Scientist: The target is a DUF1905 domain-containing protein from Bacteroidota.

Target sequence: MTEERLLTDKTAVLEKFRGKGGWTFVRLPEIAPKKNSPFGWVRVRGTIDHYKIRSYHLQSMGNGMLFLPVKAGIRNTLKKQAGDIVRIILYEDNTPTEIPEELKHCLQDVPGVYEAFLSYSNGEKKTLINWIYTAKTDKTKVERIVKTINEIHQKIK

Starting minibinder: MSYAERFFLFLKEKLGKLSEKNRKWMAEDFDGLQEIVVDEVTEKSDEGDKNLLDFNFQQLYDIIEKLAEEERAAQ

Colleague: Every structure and binding outcome here comes from computation rather than experiment.

Scientist: Does I36K/K44E/N56A hurt the binder's binding?

Colleague: Yes, badly, according to the prediction. The binder's Ile36 and Asn56 both lie against target Trp41, and Asn56 hydrogen-bonds to target Gln59, while loop residue Lys44 only grazes the target. The variant has no reliable placement, perhaps because adding charge and removing bulk spoil the packing around Trp41.

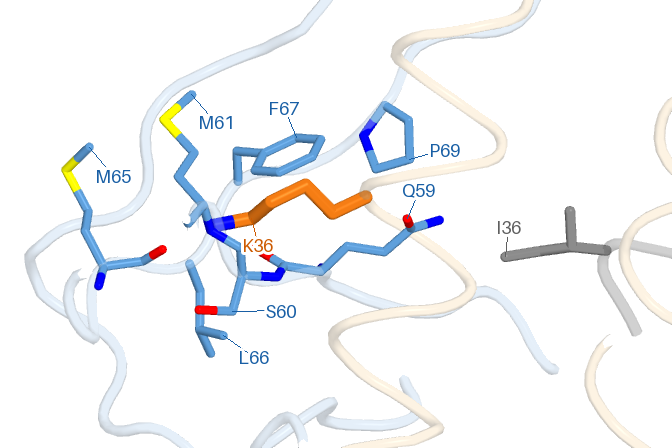
I36K overlaid on the earlier pose near target Gln59, Phe67 and Pro69, with the old side chain gray, the new one orange and target residues blue. Only one of the repeated predictions is pictured each time, with dashes for its possible hydrogen bonds; the description keeps to bonds found in a majority of the models.

Scientist: What's the likely effect of K12S/L33I/D46E?

Colleague: Likely a large loss in binding. The binder's first-helix Lys12 rests on target Leu128 and Trp131, Leu33 meets target Trp41, and Asp46 pairs with target Arg75. The variant's binding geometry is too uncertain to show which change matters.

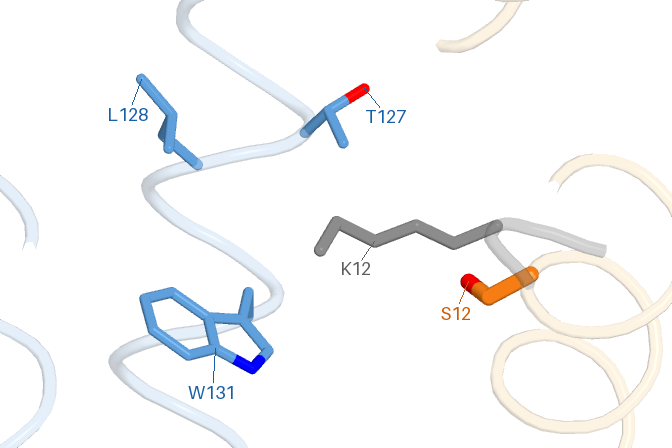
K12S beside target Thr127, Leu128 and Trp131.

Scientist: What's D31P/D49L likely to do to binding?

Colleague: Likely diminish it sharply. The binder's Asp31 forms salt bridges with target Arg43 and Lys126, and Asp49 with target Arg75. No dependable pose emerges without these charges, and proline may also distort the second helix.

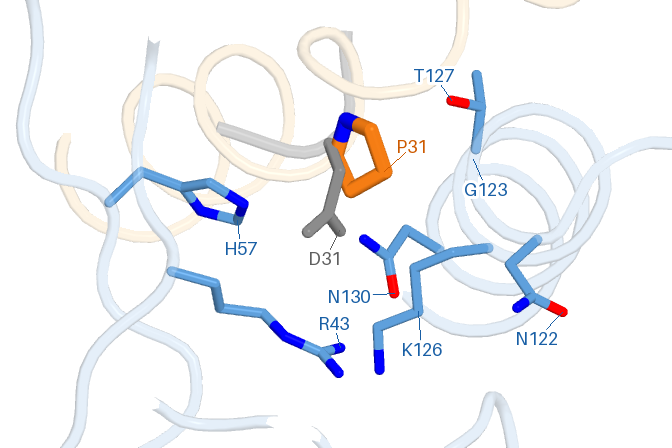
D31P near target Arg43, His57 and Lys126.

Scientist: True or false: the D31L/L52N/L60F variant binds less tightly than the starting design.

Colleague: False; it's predicted to bind much more tightly and becomes the current lead. In the binder's third helix, Phe60 reaches target Trp41 as well as Phe39, plausibly a better fit for that aromatic patch. Asn52 gives up target Phe67 and Pro69 but keeps Trp23 and hydrogen-bonds to Gln59. Leu31 makes little contact, and the binder's Glu35 takes over target Arg43 and His57. The credit can't be divided.

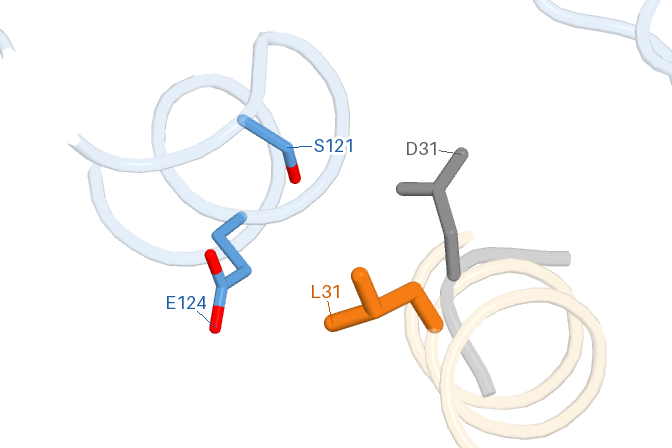
D31L near target Ser121 and Glu124, with the old binder overlaid on the new pose.

Scientist: Does W25Y/G32Y/N56E hurt binding?

Colleague: Yes, the predicted loss is large. The binder's Tyr25 keeps its contacts with target Asn36, Ser37 and Pro38, Tyr32 adds packing around target Trp41 and His57, and Glu56 adds a hydrogen bond to target Trp23. But the binder's Asp46 and Asp49 both lose target Arg75. Bulk replacing glycine may disturb how the helices sit.

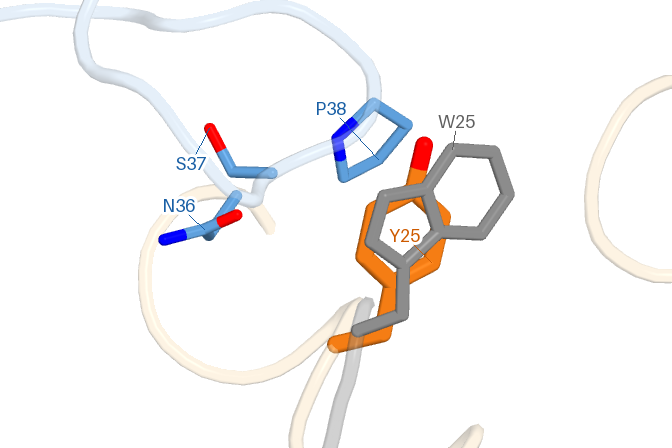
W25Y against target Asn36, Ser37 and Pro38.

Scientist: What's the likely effect of V41D/G48E/N56L?

Colleague: Likely no real change, so the current lead stays. Binder position 41 makes no lasting contact either way. Glu48 gains salt bridges to target Lys16 and Arg75, and Leu56 trades a hydrogen bond to target Gln59 for packing. The binder's Glu43 loses target Lys71, so gains and losses may cancel.

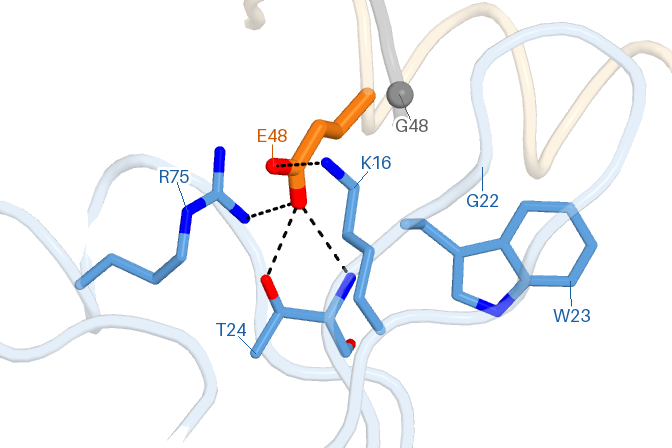
G48E among target Lys16, Trp23, Thr24 and Arg75.

Scientist: What's D29Q/L31Y/F60L likely to do to binding?

Colleague: Likely diminish it greatly. The binder's Asp29 hydrogen-bonds to the target backbone at Phe39, Gly40 and Trp41, whereas Gln29 reaches only Ser37 and Pro38. Leu60 loses the aromatic patch, and the binder shifts. Tyr31's new contacts around target Arg43 and Lys126 apparently don't compensate.

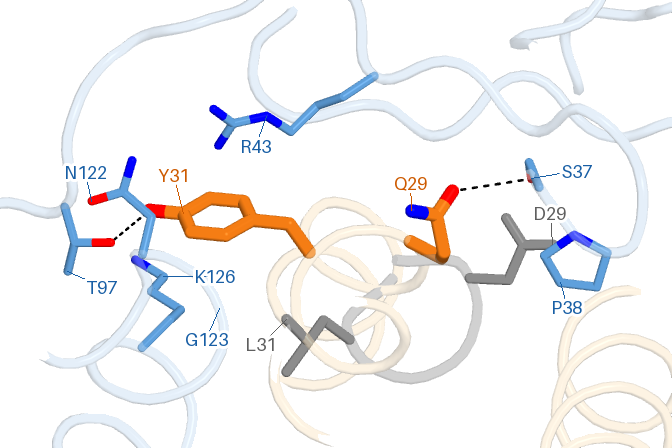
D29Q/L31Y near target Ser37, Pro38, Arg43 and Lys126.

Scientist: True or false: D29N/E35R/F60I binds less tightly than the current lead.

Colleague: True, far less tightly in the model, with no convincing pose. The binder loses the charge that suits the target's backbone NH groups at position 29, and the ring at 60. Arg35 would also bring positive charge toward target Arg43.

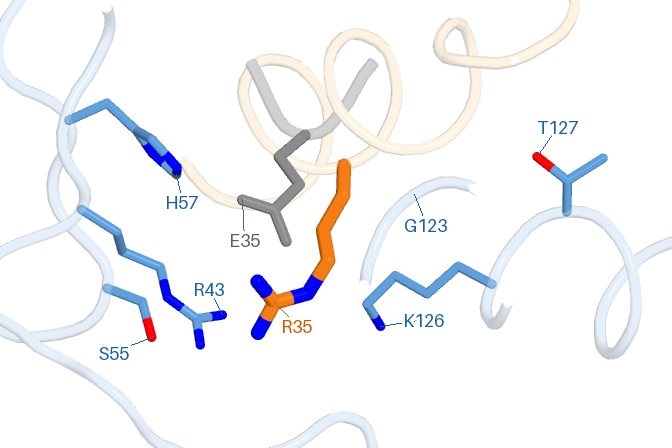
E35R near target Arg43, His57 and Lys126.

Scientist: Does L31D/N56L hurt binding?

Colleague: No, it's predicted to help, and this variant becomes the current lead. Where the binder's Leu31 merely brushed the target, the restored Asp31 hydrogen-bonds to target Ser121 and the backbone of Asn122 and Gly123. Aspartate suits such a helix start, where NH groups lie exposed. Leu56 packs against target Trp41 and Gln59. N56L appeared in a neutral variant earlier, which hints that Asp31 matters more, but neither is tested alone.

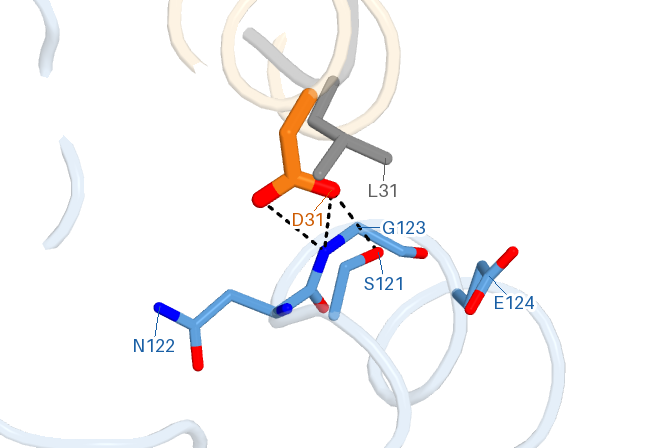
L31D beside target Ser121, Asn122 and Gly123.

Scientist: What's the likely effect of E35K/F55K/L56K?

Colleague: Likely a steep loss. The binder's Lys35 abandons target Arg43 and His57 for Ser55. Lys55 and Lys56 still touch target Trp23 and Trp41 respectively, but the binder moves and Asp31 loses its hydrogen bonds. This basic surface probably repels the added positive charge.

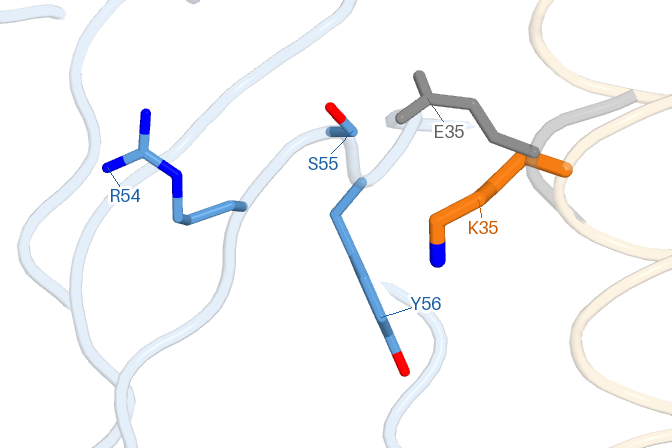
E35K near target Arg54, Ser55 and Tyr56, with the old binder overlaid on the new pose.

Scientist: What's V38A/K44R likely to do to binding?

Colleague: Likely nothing much, and the current lead stands. The binder's Val38 lies against target Lys126, Thr127 and Asn130. Ala38 keeps Lys126, and its backbone hydrogen-bonds to Asn130, so a smaller residue seems acceptable. Binder position 44 has little contact to lose.

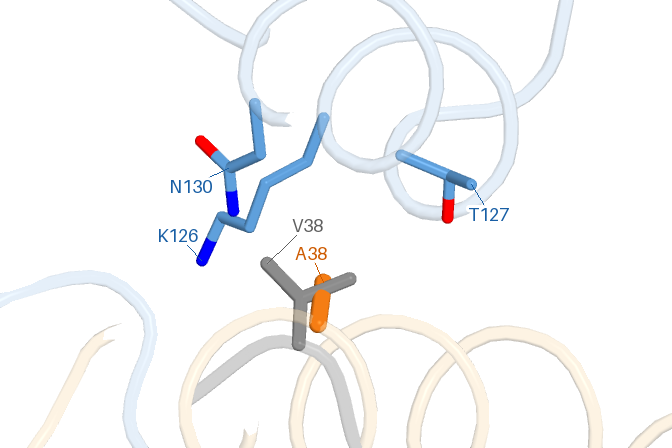
V38A facing target Lys126, Thr127 and Asn130.

Scientist: True or false: D29Y/D31Y/D49Q binds less tightly than the current lead.

Colleague: True, by a wide predicted margin, and its placement is unresolved. All three binder aspartates hydrogen-bond to the target's backbone. Bulky tyrosines are unlikely to reproduce that close geometry, and glutamine can't form the salt bridge to target Arg75.

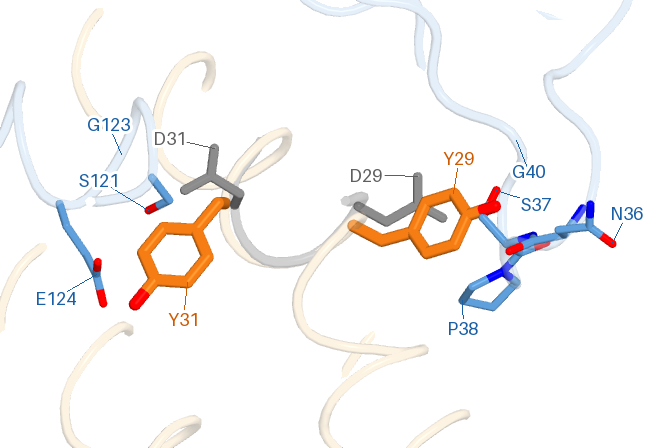
D29Y/D31Y overlaid on the earlier pose near target Pro38, Gly40, Ser121 and Gly123.

Scientist: Does M26L/E35D hurt binding?

Colleague: Yes, it's expected to hurt considerably. The binder's Leu26 meets target Pro38 as methionine does. Asp35 pairs with target Lys126 but loses the Arg43 salt bridge and the His57 hydrogen bond, while the binder's Asp29 lets go of the target backbone at Gly40 and Trp41. That suggests position 35 needs reach as well as charge.

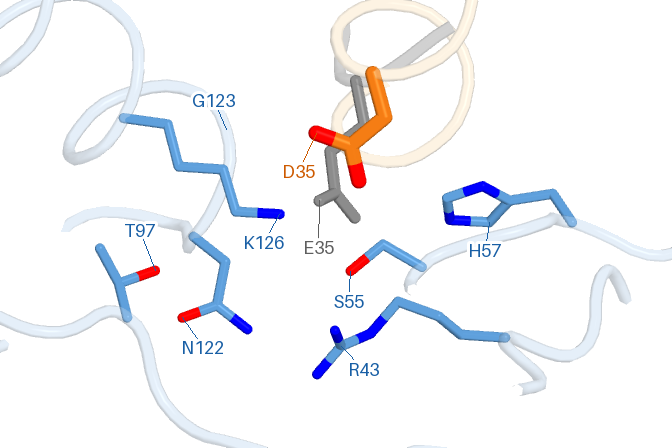
E35D near target Arg43, His57 and Lys126.

Scientist: What's the likely effect of K44H/D49Q?

Colleague: Likely a loss in binding. The binder's His44 holds no stable contact, though lysine hardly does either. Gln49 stays against target Lys71 but gives up the Arg75 salt bridge and the hydrogen bond to the Ala72 backbone, which seems the likelier cause.

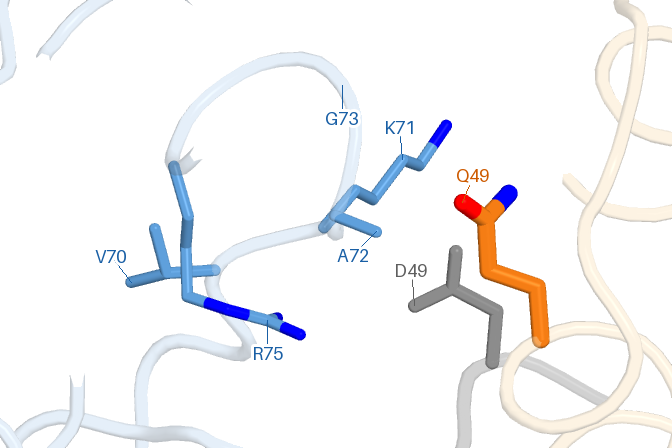
D49Q beside target Lys71, Ala72 and Arg75.

Scientist: What's L33I/V38Q likely to do to binding?

Colleague: Likely diminish it. The binder's Ile33 still meets target Trp41, and Gln38 keeps target Lys126 and Thr127 while hydrogen-bonding to Asn130. The contacts don't explain this loss.

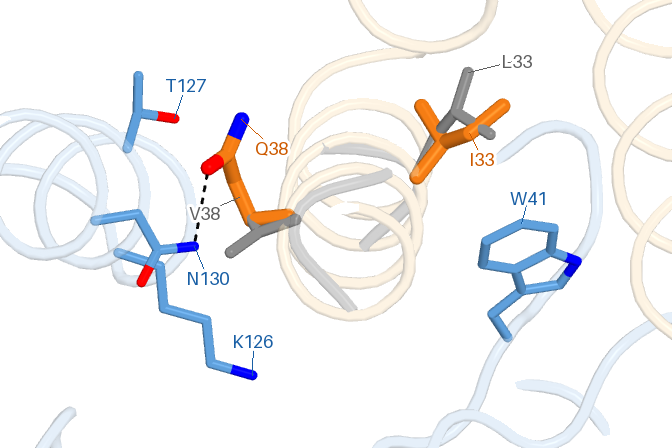
L33I/V38Q with target Trp41, Lys126, Thr127 and Asn130.

Scientist: True or false: D29A/L33I/E35W binds less tightly than the current lead.

Colleague: True, much less tightly by prediction. The binder's Ala29 can't make aspartate's hydrogen bonds, though Ile33 retains target Trp41. The binder shifts, and Trp35 leaves target Arg43 for Trp23, Pro69 and Lys71. New packing seems a poor substitute for the polar anchors.

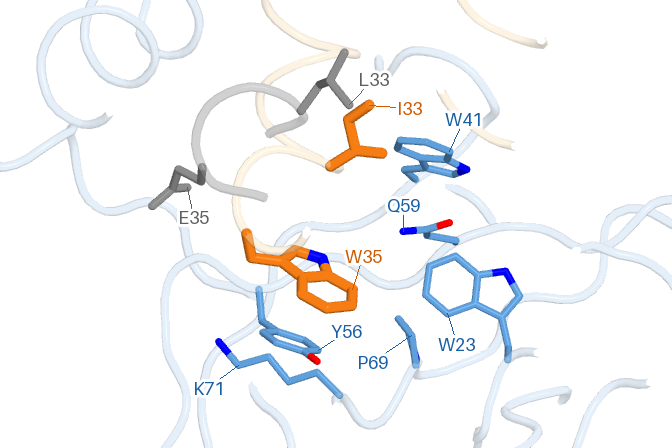
L33I/E35W near target Trp23, Trp41, Pro69 and Lys71, with the old binder overlaid on the new pose.

Scientist: Does E35S/S45V hurt binding?

Colleague: Yes, heavily, in the model. Binder loop position 45 only skims target Ala72 either way. Short, neutral Ser35 loses target Arg43 and His57, again pointing to the glutamate's importance.

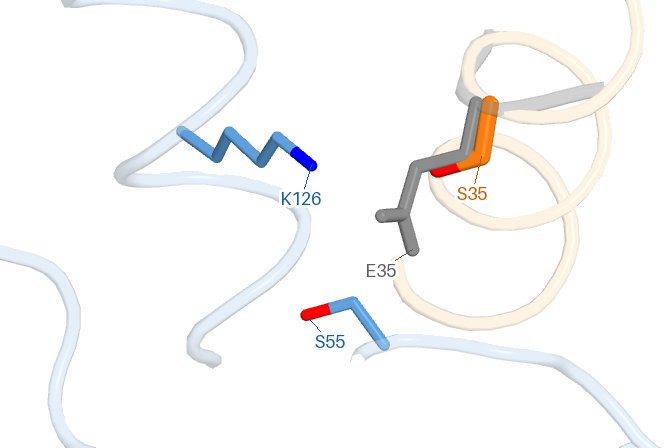
E35S near target Ser55 and Lys126, with the old binder overlaid on the new pose.

Scientist: Which design comes out best?

Colleague: The L31D/N56L variant, which differs from the start by L52N/N56L/L60F and is predicted to bind far better.

Final sequence: MSYAERFFLFLKEKLGKLSEKNRKWMAEDFDGLQEIVVDEVTEKSDEGDKNNLDFLFQQFYDIIEKLAEEERAAQ

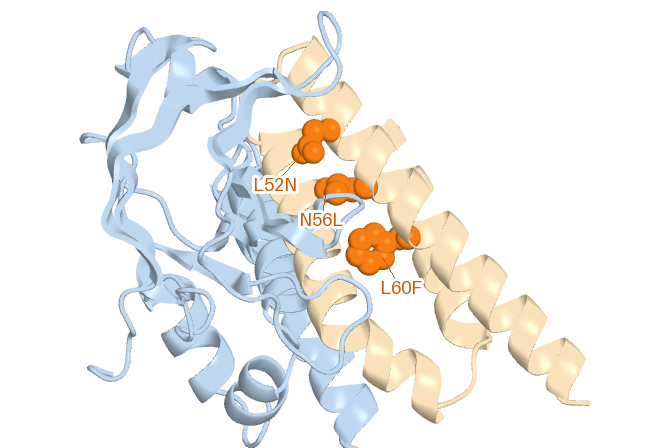
The final complex, with the target pale blue, the binder pale orange and side chains that differ from the start as orange spheres.

Scientist: So what does this target want from a binder?

Colleague: The predictions favor well-placed acidic side chains around a hydrophobic center, mostly on the binder's second and third helices. Binder positions 29 and 31 suit aspartate, which hydrogen-bonds to the target backbone at Phe39 to Trp41 and at Asn122 and Gly123, respectively. Position 35 suits glutamate, long enough for target Arg43 and His57, and Asp46 and Asp49 hold target Arg75.

The binder's Leu33, Ile36, Leu56 and Phe60 cover target Trp41, with Phe60 also meeting Phe39. Its Phe55 and Asn52 lie against target Trp23, and Asn52 bonds to Gln59. Binder positions 38 and 44 appear to tolerate alanine and arginine, respectively.

The models disfavor positive charge at binder positions 35, 36 and 56, shortening Glu35, and replacing Asp29 or Asp49, and extra contacts alone don't ensure a gain. Because every variant combines substitutions, each single-position preference remains an inference.